The surface our binder covers is built from helices, strand edges and the very start of the target's chain. Lysines dominate it, with oily side chains between them and a few acidic ones towards the edges. It belongs to a bacterial plasmid stabilization protein, and the binder is a nanobody, which reaches its target mostly through three loops, CDR1, CDR2 and CDR3. Structures and binding outcomes alike are computed from modelled interfaces; none is measured.

The target's sequence: MYSLKIHKEALKFIQSRSVSEKKIIKTKLNLLTENPFTHPRLDIKKMKGEEGVFRLRSGKIRIIYQVKESELLILVITAGFRGDIYKK

The starting nanobody, our first working design: QVQLQESGGGLVQAGGSLRVSCAASGRYTDGDDMAWFRQAPGKEREFLAAMDLIGTPEYGDSVRGRFTISRDYAKNSVDLQLDGLRPEDTAVYYCAAGRSVKDLTRASEYAYWGQGTQVTVSS

Folding the sequences together gives this model.
Amino acid sequence: MYSLKIHKEALKFIQSRSVSEKKIIKTKLNLLTENPFTHPRLDIKKMKGEEGVFRLRSGKIRIIYQVKESELLILVITAGFRGDIYKK
Amino acid sequence: QVQLQESGGGLVQAGGSLRVSCAASGRYTDGDDMAWFRQAPGKEREFLAAMDLIGTPEYGDSVRGRFTISRDYAKNSVDLQLDGLRPEDTAVYYCAAGRSVKDLTRASEYAYWGQGTQVTVSS
């Protein structure tokens, strides 16, 4: 099972979501710690051009994370809405 | 490997207030779900409050409105403010931490526990 850390700015975005959205996100993050690469209930894509970086989709929300396998760590780098996340 | 240290317990008169704190140390502890439980002699361990890794609080029914949980990510600590204390709140108060906790109220889902801090409420 992977450890999970969330960068400060991604955490701020997630905390500003509704109670129901936060519950959904928490459930999906829990599932991510079981397998950060694929899960039947998660919408995961590998990010092109960046080693070990993936995107989790939850409705309109996108969560970008890096998997550090040697540390068994998932690092959530950024979270935002579809249009905002890809401008970076 | 997470290490938890509770502090702030003590003796207080009924109607009084107390703040218990839980400092967490170890790798990636800011990514854990954290909770407070208590246990009085002869009773089962009771869920009081939790703060999940994204900052969503949950409270046990017996303490809702009297106890307030807060989390300081910079200090890696979780505090429980105990207001309106009664003699029946007398117990050892335990901090717990877990990874990917599904039912925040369930003690068996928390892998790491502090040694506890005694709270005693006199009439």

Residues are numbered sequentially along each chain, not by an antibody scheme.

Let us begin in CDR2, with a trial of one substitution, valine in place of Thr56. How would you characterise its binding outcome?

Prediction: strongly impaired binding, so the working design stays. Thr56 only grazes the target's Lys22, whereas Val56 packs against it. Elsewhere, the binder's Asp30 loses its salt bridge with target Lys5, and the backbone of Val101 loses a hydrogen bond to Asn30. Those losses may outweigh the local gain, though that is an inference.

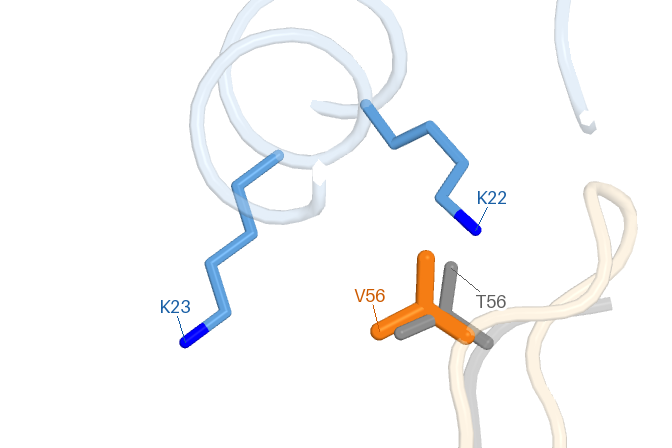
Valine in place of Thr56, near target residues Lys22 and Lys23; the old side chain is gray, the new one orange and the target's residues blue. Each close-up shows one of several predicted models, with close polar atoms joined by dashes; the text counts only contacts that most of the models share.

Now take serine in place of Asp30 in CDR1, with proline in place of Ala107 and glutamate in place of Ser108, both in CDR3. If you tried all three, what would you anticipate?

Prediction: a large decline in binding, and the working design is kept. Asp30 pairs with target Lys5, while Ala107 and Ser108 have no steady contact. The model finds no trustworthy placement for the variant. Serine carries no charge to pair with Lys5, a plausible but unisolated reason.

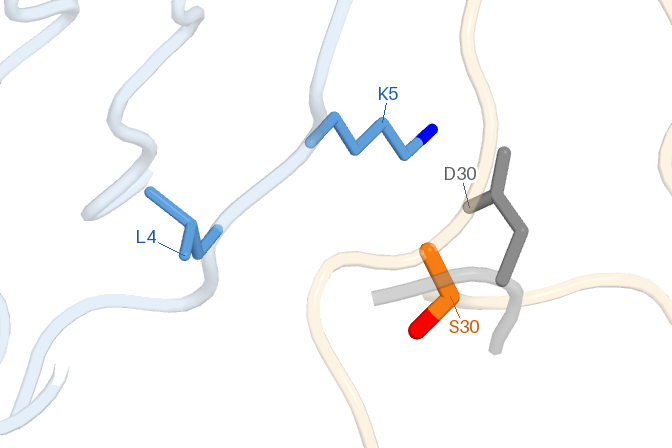
Serine in place of Asp30, with target residues Leu4 and Lys5.

Next, glutamate replaces Tyr28 and alanine replaces Gly31, both in CDR1, while tyrosine replaces Ser100 in CDR3. How does this variant bind compared with the working design?

Prediction: much more weakly, so nothing carries forward. Tyr28 packs on target Ser3, Lys5 and Leu73 and hydrogen-bonds to Glu71; Glu28 holds none of this. Tyr100 trades Ser100's contacts with Asn30 and Thr33 for packing on Thr33 and a hydrogen bond to the backbone of Tyr2. Glu28 may be repelled by the like charge of Glu71, but the trial cannot apportion blame.

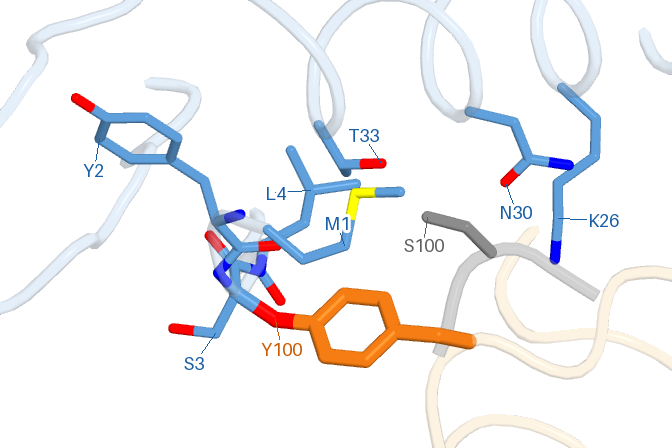
Tyrosine in place of Ser100, among target residues Met1, Tyr2, Asn30 and Thr33.

Suppose I need a binder at least as good as the working design. Does it clear that bar with serine in place of Asp30 in CDR1, phenylalanine in place of Leu53 in CDR2 and arginine in place of Lys102 in CDR3?

Prediction: no, it falls far short, and the working design stands. Phe53 adds Leu4 and Leu29 to the Ile6 and Lys26 that Leu53 already packs on. Ser30 swaps the salt bridge with Lys5 for a hydrogen bond to the backbone of Ile6. Yet the backbone of Val101 loses its hydrogen bonds to Lys26 and Asn30. More oily contact at one position, it seems, need not compensate for losses elsewhere.

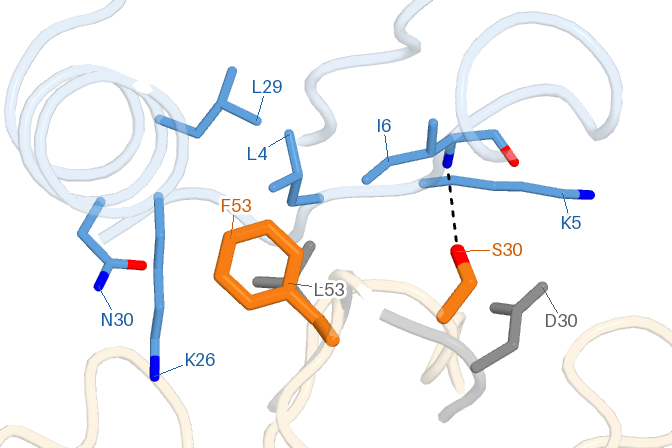
Phenylalanine in place of Leu53 and serine in place of Asp30, with target residues Leu4, Lys5, Ile6, Lys26 and Leu29.

What if serine in place of Asp30 in CDR1 is the only substitution? Characterise the outcome.

Prediction: severely impaired binding; Asp30 remains in the working design. Before the change it forms a salt bridge with target Lys5. Afterwards, the modelled complex is too uncertain to read contacts from. With a single substitution, the predicted harm belongs to it in this design, and the missing negative charge is a reasonable inferred cause.

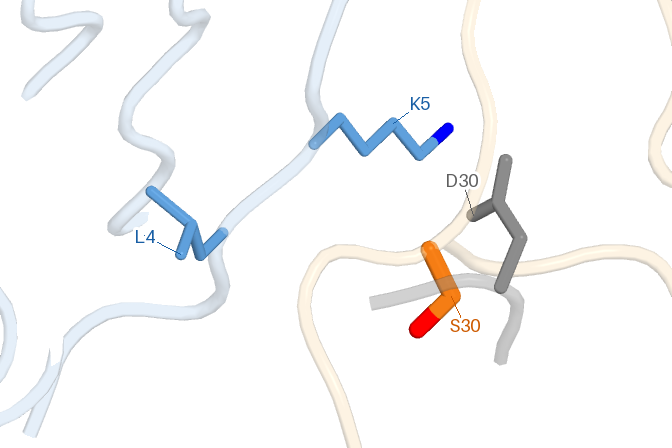
Serine in place of Asp30, beside target residues Leu4 and Lys5.

Try serine in place of Asp30 in CDR1 again, now with asparagine in place of Leu53 in CDR2 and glutamate in place of Ser108 in CDR3. What would you anticipate?

Prediction: a large decline, leaving the working design unchanged. Leu53 packs on target Ile6 and Lys26, Asp30 pairs with Lys5, and Ser108 makes no steady contact. No reliable arrangement emerges for the replacements. Asparagine's polar side chain probably suits the oily contact with Ile6 less well, but its effect is not separated from the others.

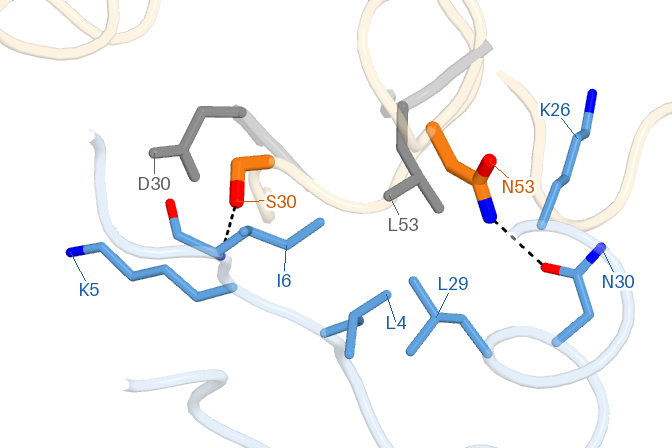
Asparagine in place of Leu53 and serine in place of Asp30, near target residues Lys5, Ile6 and Lys26.

Consider isoleucine in place of Leu53 and leucine in place of Ile54, neighbours in CDR2, together with alanine in place of Ser100 in CDR3. How does this variant compare with the working design?

Prediction: it binds more tightly, and all three substitutions carry forward. Ile53 packs on target Leu4 and Lys26 rather than Ile6 and Lys26. Leu54 still packs on Ile14, Lys22 and Lys26, gains Ile25, and gives up Leu11 and a backbone hydrogen bond to Gln15. Ala100 keeps its packing on Asn30 without the hydrogen bond to Thr33. The oily CDR2 contact is preserved, which may help, but no single change earns the credit.

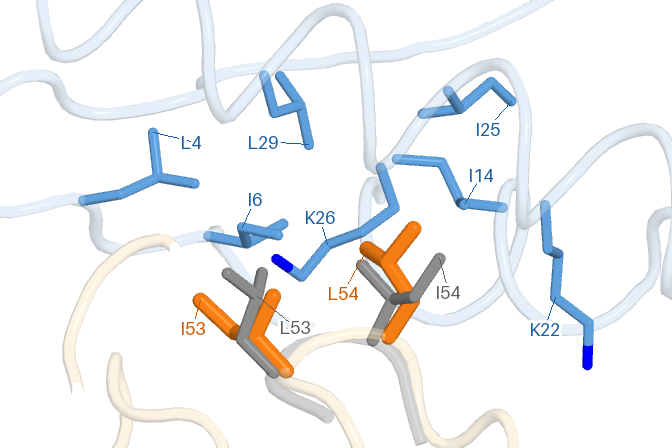
Leucine in place of Ile54 and isoleucine in place of Leu53, with target residues Leu4, Ile14, Lys22, Ile25 and Lys26.

From this new working design, put threonine in place of Leu54 and arginine in place of Thr56 in CDR2, and glutamine in place of Arg99 in CDR3. Is the result at least as good?

Prediction: no, it falls far short, and the working design is retained. Thr54 touches the same target residues as Leu54. Arg56 packs on Lys22 and Lys23, but brings positive charge close to Lys23. Gln99 replaces Arg99's contacts with Ser3 by a hydrogen bond to the backbone of Leu4. Repulsion between Arg56 and Lys23 is a likely contributor, not a proven one.

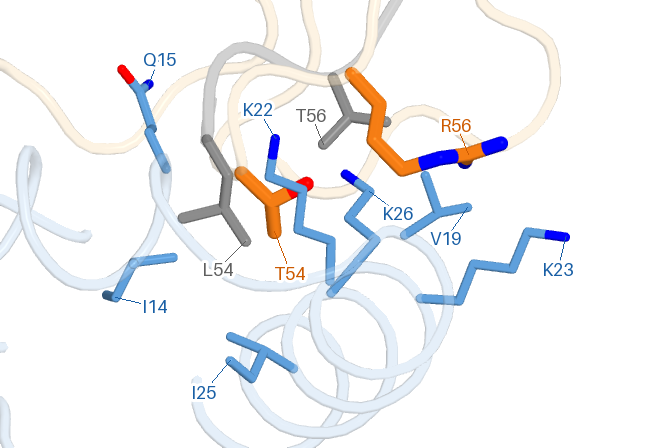
Threonine in place of Leu54 and arginine in place of Thr56, around target residues Ile14, Lys22, Lys23 and Ile25.

Return to valine in place of Thr56 in CDR2, alone, but now in the current working design. How would you characterise the outcome this time?

Prediction: improved binding, so Val56 joins the working design. Thr56 brushes target Val19, Lys22 and Lys23; Val56 packs properly on Lys22. Valine's oily surface can lie against the carbon chain of a lysine, a plausible source of the gain. The same substitution is predicted to hurt the starting design, so its value depends on its surroundings.

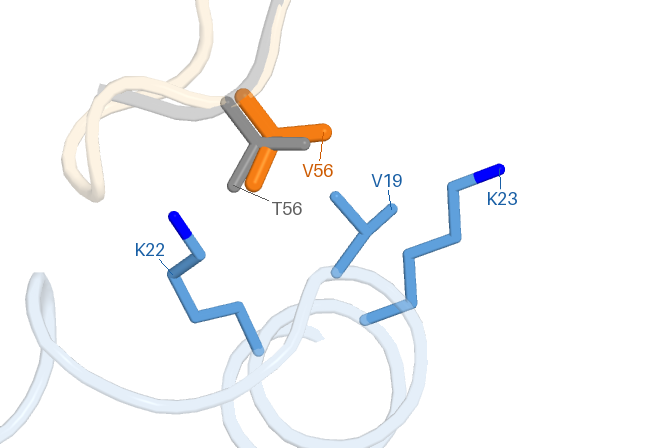
Valine in place of Thr56, with target residues Val19, Lys22 and Lys23.

If you tried glycine in place of Asp52 and tyrosine in place of Ile53 in CDR2, plus isoleucine in place of Arg99 in CDR3, what would follow?

Prediction: a large decline, with no change to the working design. Tyr53 gains contacts, packing on target Leu4, Ile6, Lys26 and Leu29 and hydrogen-bonding to Asn30. Gly52, however, barely meets Lys26, and Ile99 loses everything Arg99 holds at Met1 and Ser3. Isoleucine's side chain cannot make Arg99's hydrogen bonds, which may explain part of the drop.

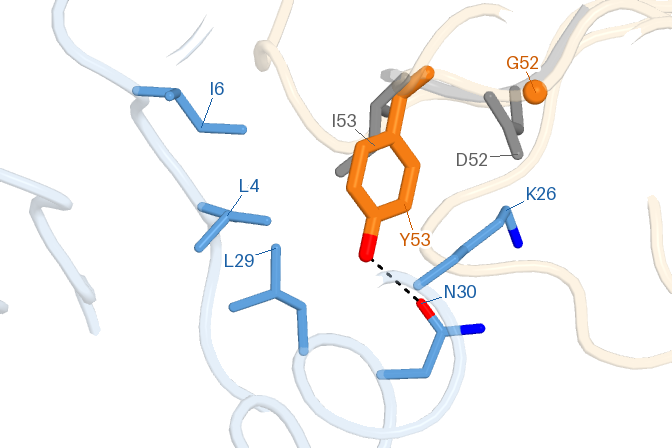
Tyrosine in place of Ile53 and glycine in place of Asp52, near target residues Leu4, Ile6, Lys26, Leu29 and Asn30.

Now glycine replaces Asp33 in CDR1, threonine replaces Ile53 in CDR2, and serine returns in place of Ala100 in CDR3. Describe its binding against the working design.

Prediction: far weaker, so the working design holds. Asp33 forms a salt bridge with target Lys26, Ile53 packs on Leu4 and Lys26, and Ala100 packs on Asn30. The variant's own contacts cannot be modelled with confidence. Glycine has no side chain to pair with Lys26, a likely weakness, though three changes are entangled.

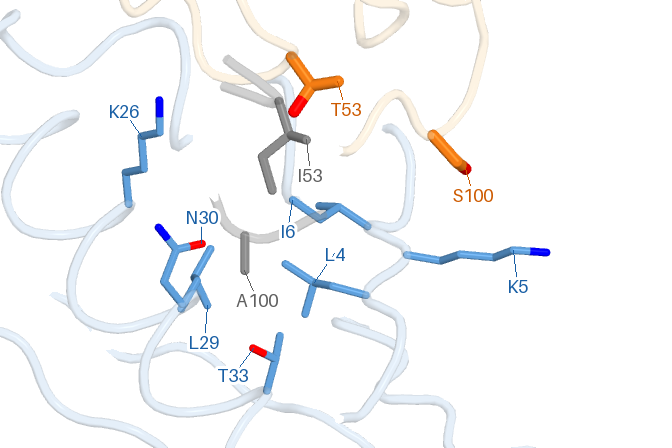
Threonine in place of Ile53 and serine in place of Ala100, with target residues Leu4, Lys26, Asn30 and Thr33.

Does proline in place of Ala107, alone in CDR3, give a binder at least as good as the working design?

Prediction: yes, it roughly matches it, but without a gain the working design keeps Ala107. Neither residue has a steady contact with the target, which fits the near-neutral outcome.

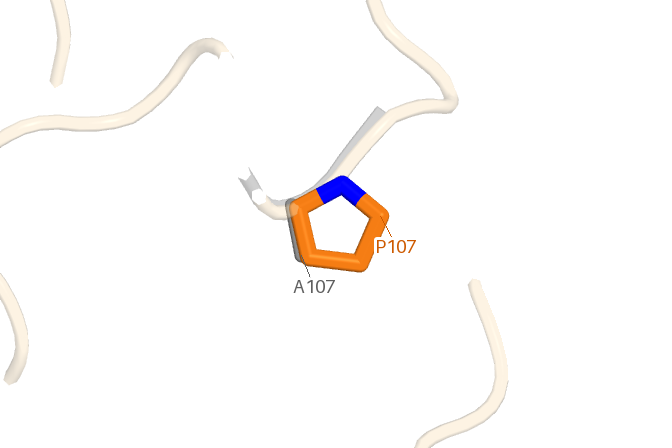
Proline in place of Ala107, with no target residue close enough to be drawn.

Take tyrosine in place of Arg27 and glutamate in place of Asp33 in CDR1, with arginine in place of Leu54 in CDR2. How would you characterise this trial?

Prediction: severely impaired binding, and the working design remains. Arg27 has no steady contact here, Asp33 pairs with target Lys26, and Leu54 packs on Ile14, Lys22, Ile25 and Lys26. The variant has no dependable modelled pose. Arg54 would bring positive charge towards two lysines, so repulsion is a fair inference, though not an isolated cause.

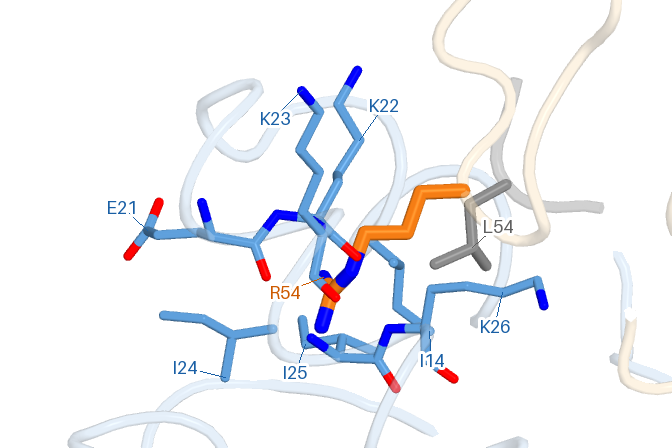
Arginine in place of Leu54, laid onto the earlier design's pose near target residues Ile14, Lys22, Ile25 and Lys26.

Would you anticipate a gain or a loss from phenylalanine in place of Leu54 and isoleucine in place of Val56 in CDR2, with histidine in place of Arg99 in CDR3?

Prediction: a large decline, so none is adopted. Phe54 reaches more of the target, including Ile6, Leu11 and Leu29, and Ile56 still packs on Lys22. But neighbouring Ile53 loses its packing on Leu4 and Lys26, and His99 keeps only Ser3. The bulk of Phe54 may displace Ile53; the contacts suggest this without proving it.

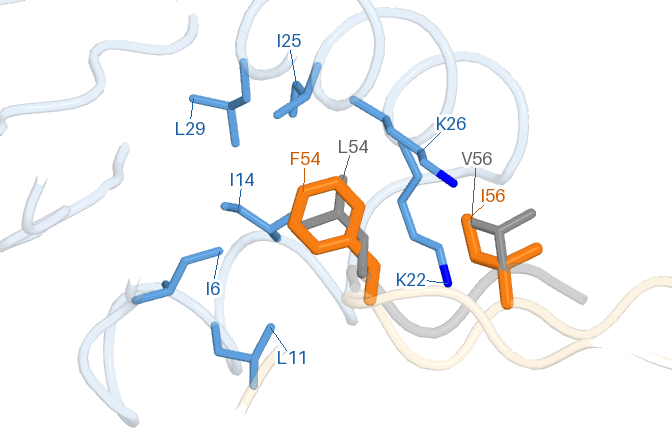
Phenylalanine in place of Leu54 and isoleucine in place of Val56, among target residues Leu11, Ile14, Lys22 and Ile25.

How does the variant with alanine in place of Gly55 and isoleucine in place of Val56 in CDR2, and glycine in place of Lys102 in CDR3, compare with the working design?

Prediction: it binds much more weakly, and the working design is untouched. Gly55 only skims target Gln15, Val56 packs on Lys22, and Lys102 forms a salt bridge with Glu34. The new contacts are too uncertain to describe. Gly102 cannot supply the lost positive charge, one possible reason among three changes.

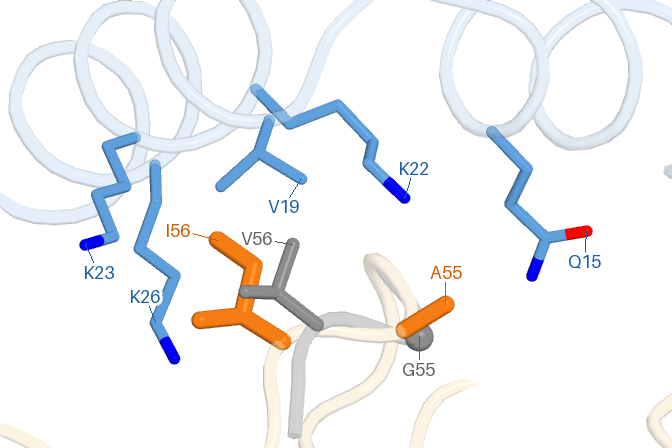
Isoleucine in place of Val56 and alanine in place of Gly55, with target residues Gln15, Val19, Lys22 and Lys23.

Next come serine in place of Asp30 and tyrosine in place of Asp32 in CDR1, along with proline in place of Ala107 in CDR3. Does this clear the bar?

Prediction: yes, and it surpasses the working design, so all three carry forward. Asp30 gives up its salt bridge with target Lys5, and none of the new residues has a steady contact. Ile53 also loses Leu4, while Arg99 loses some contact with Met1 and Ser3. The contacts do not explain the gain, and the combination hides which change matters.

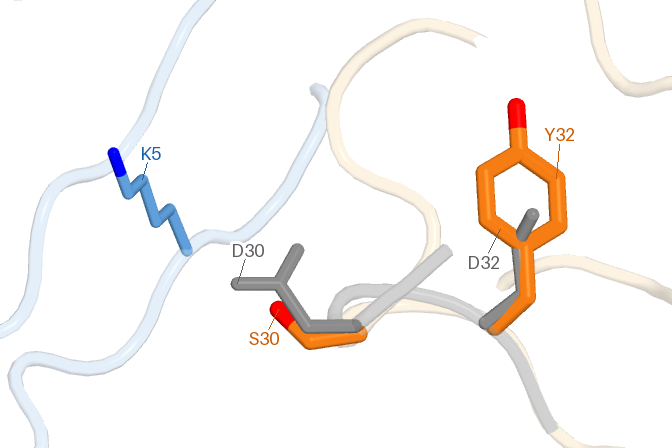
Serine in place of Asp30 and tyrosine in place of Asp32, with target residue Lys5.

Consider tyrosine in place of Ala100, alone in CDR3. Characterise its effect.

Prediction: strongly impaired binding, so Ala100 stays. Ala100 packs on target Asn30. Tyr100 instead packs on Met1 and Thr33 and hydrogen-bonds to the backbone of Tyr2, while the backbone of Val101 loses its bond to Asn30. Tyrosine is probably too large for this spot, despite its new contacts.

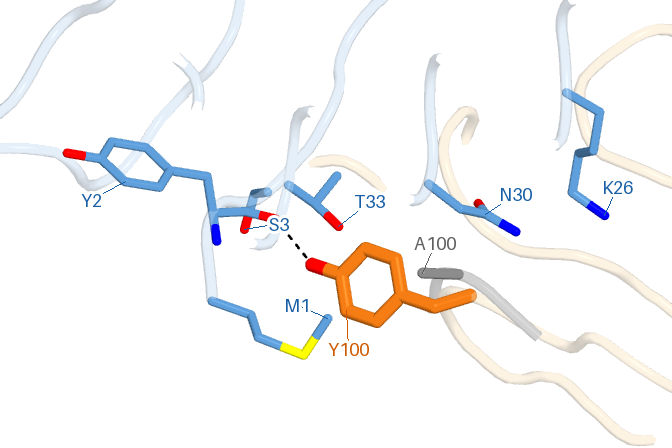
Tyrosine in place of Ala100, near target residues Met1, Tyr2, Asn30 and Thr33.

If you tried serine in place of Tyr28 and asparagine in place of Gly31 in CDR1, with glutamate in place of Val101 in CDR3, what would you expect?

Prediction: a large decline, and the working design is kept. Tyr28 packs on target Ser3 and Leu73 and hydrogen-bonds to Glu71; Gly31 just meets Leu4; the backbone of Val101 bonds to Lys26 and Asn30. The replacements have no trustworthy pose. Serine lacks the aromatic ring that packs here, a likely but unisolated handicap.

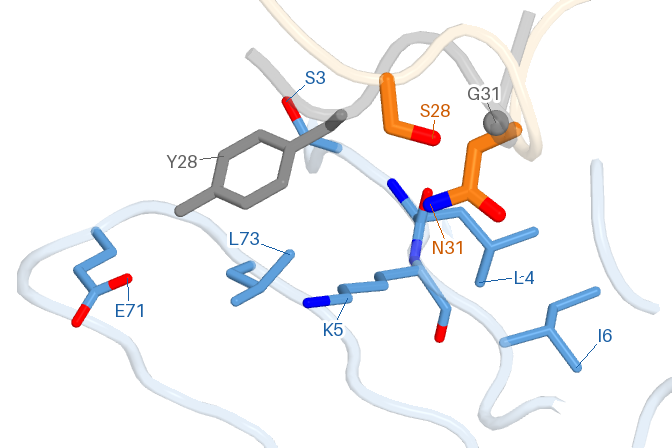
Serine in place of Tyr28 and asparagine in place of Gly31, laid onto the earlier design's pose near target residues Ser3, Leu4, Glu71 and Leu73.

What of tryptophan in place of Tyr28 in CDR1, serine in place of Gly55 in CDR2 and isoleucine in place of Val101 in CDR3? Describe its binding beside the working design.

Prediction: much weaker, so these substitutions are not adopted. Trp28 packs on target Ser3 and Lys5 but loses Leu73 and the hydrogen bond to Glu71. Ser55 merely grazes Leu11 and Gln15. Ile101 loses the backbone bonds to Lys26 and Asn30, and Val56 no longer packs on Lys22. An aromatic ring alone may not be enough at position 28, though the other changes cloud that reading.

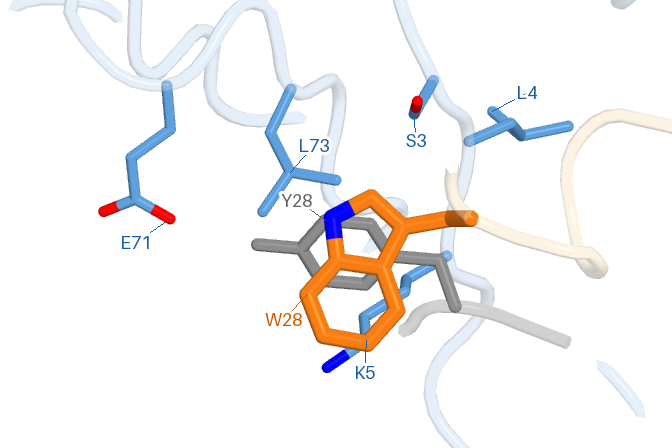
Tryptophan in place of Tyr28, with target residues Ser3, Lys5, Glu71 and Leu73.

The overall best is therefore the working design with Ser30, Tyr32, Ile53, Leu54, Val56, Ala100 and Pro107, predicted to bind far better than the starting nanobody.

Its sequence: QVQLQESGGGLVQAGGSLRVSCAASGRYTSGYDMAWFRQAPGKEREFLAAMDILGVPEYGDSVRGRFTISRDYAKNSVDLQLDGLRPEDTAVYYCAAGRAVKDLTRPSEYAYWGQGTQVTVSS

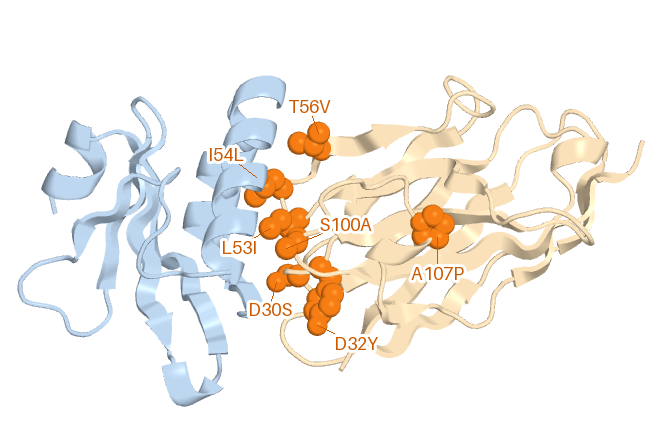
The whole final complex, with the target pale blue, the binder pale orange and the side chains that differ from the start shown as orange spheres.

So what does this target want from a binder? The predictions favor a compact, oily CDR2 lying across the lysine-rich helices: isoleucine at 53, leucine at 54 and valine at 56, reaching Ile14, Lys22, Ile25 and Lys26. Larger or more polar replacements there fare badly, always in combinations, so each lesson is provisional. Val56 itself helps only in the improved background.

Around that core, keep Asp33 to pair with Lys26, and Asp52 packed beside it. Tyr28 offers both an aromatic ring and a hydrogen bond to Glu71, and every combination replacing it is predicted to suffer. In CDR3, the predictions favor a small residue at 100, Arg99 to hydrogen-bond with Ser3, and Val101, whose backbone holds Lys26 and Asn30. Tyrosine at 100 is the clearest thing to avoid, since it is predicted to do harm even alone.

Avoid adding positive charge near the lysines, and do not judge a substitution by its new contacts alone. Position 30 teaches caution too: serine is predicted to hurt the starting design, yet it belongs to a later combination predicted to help. Test a substitution again when its surroundings change.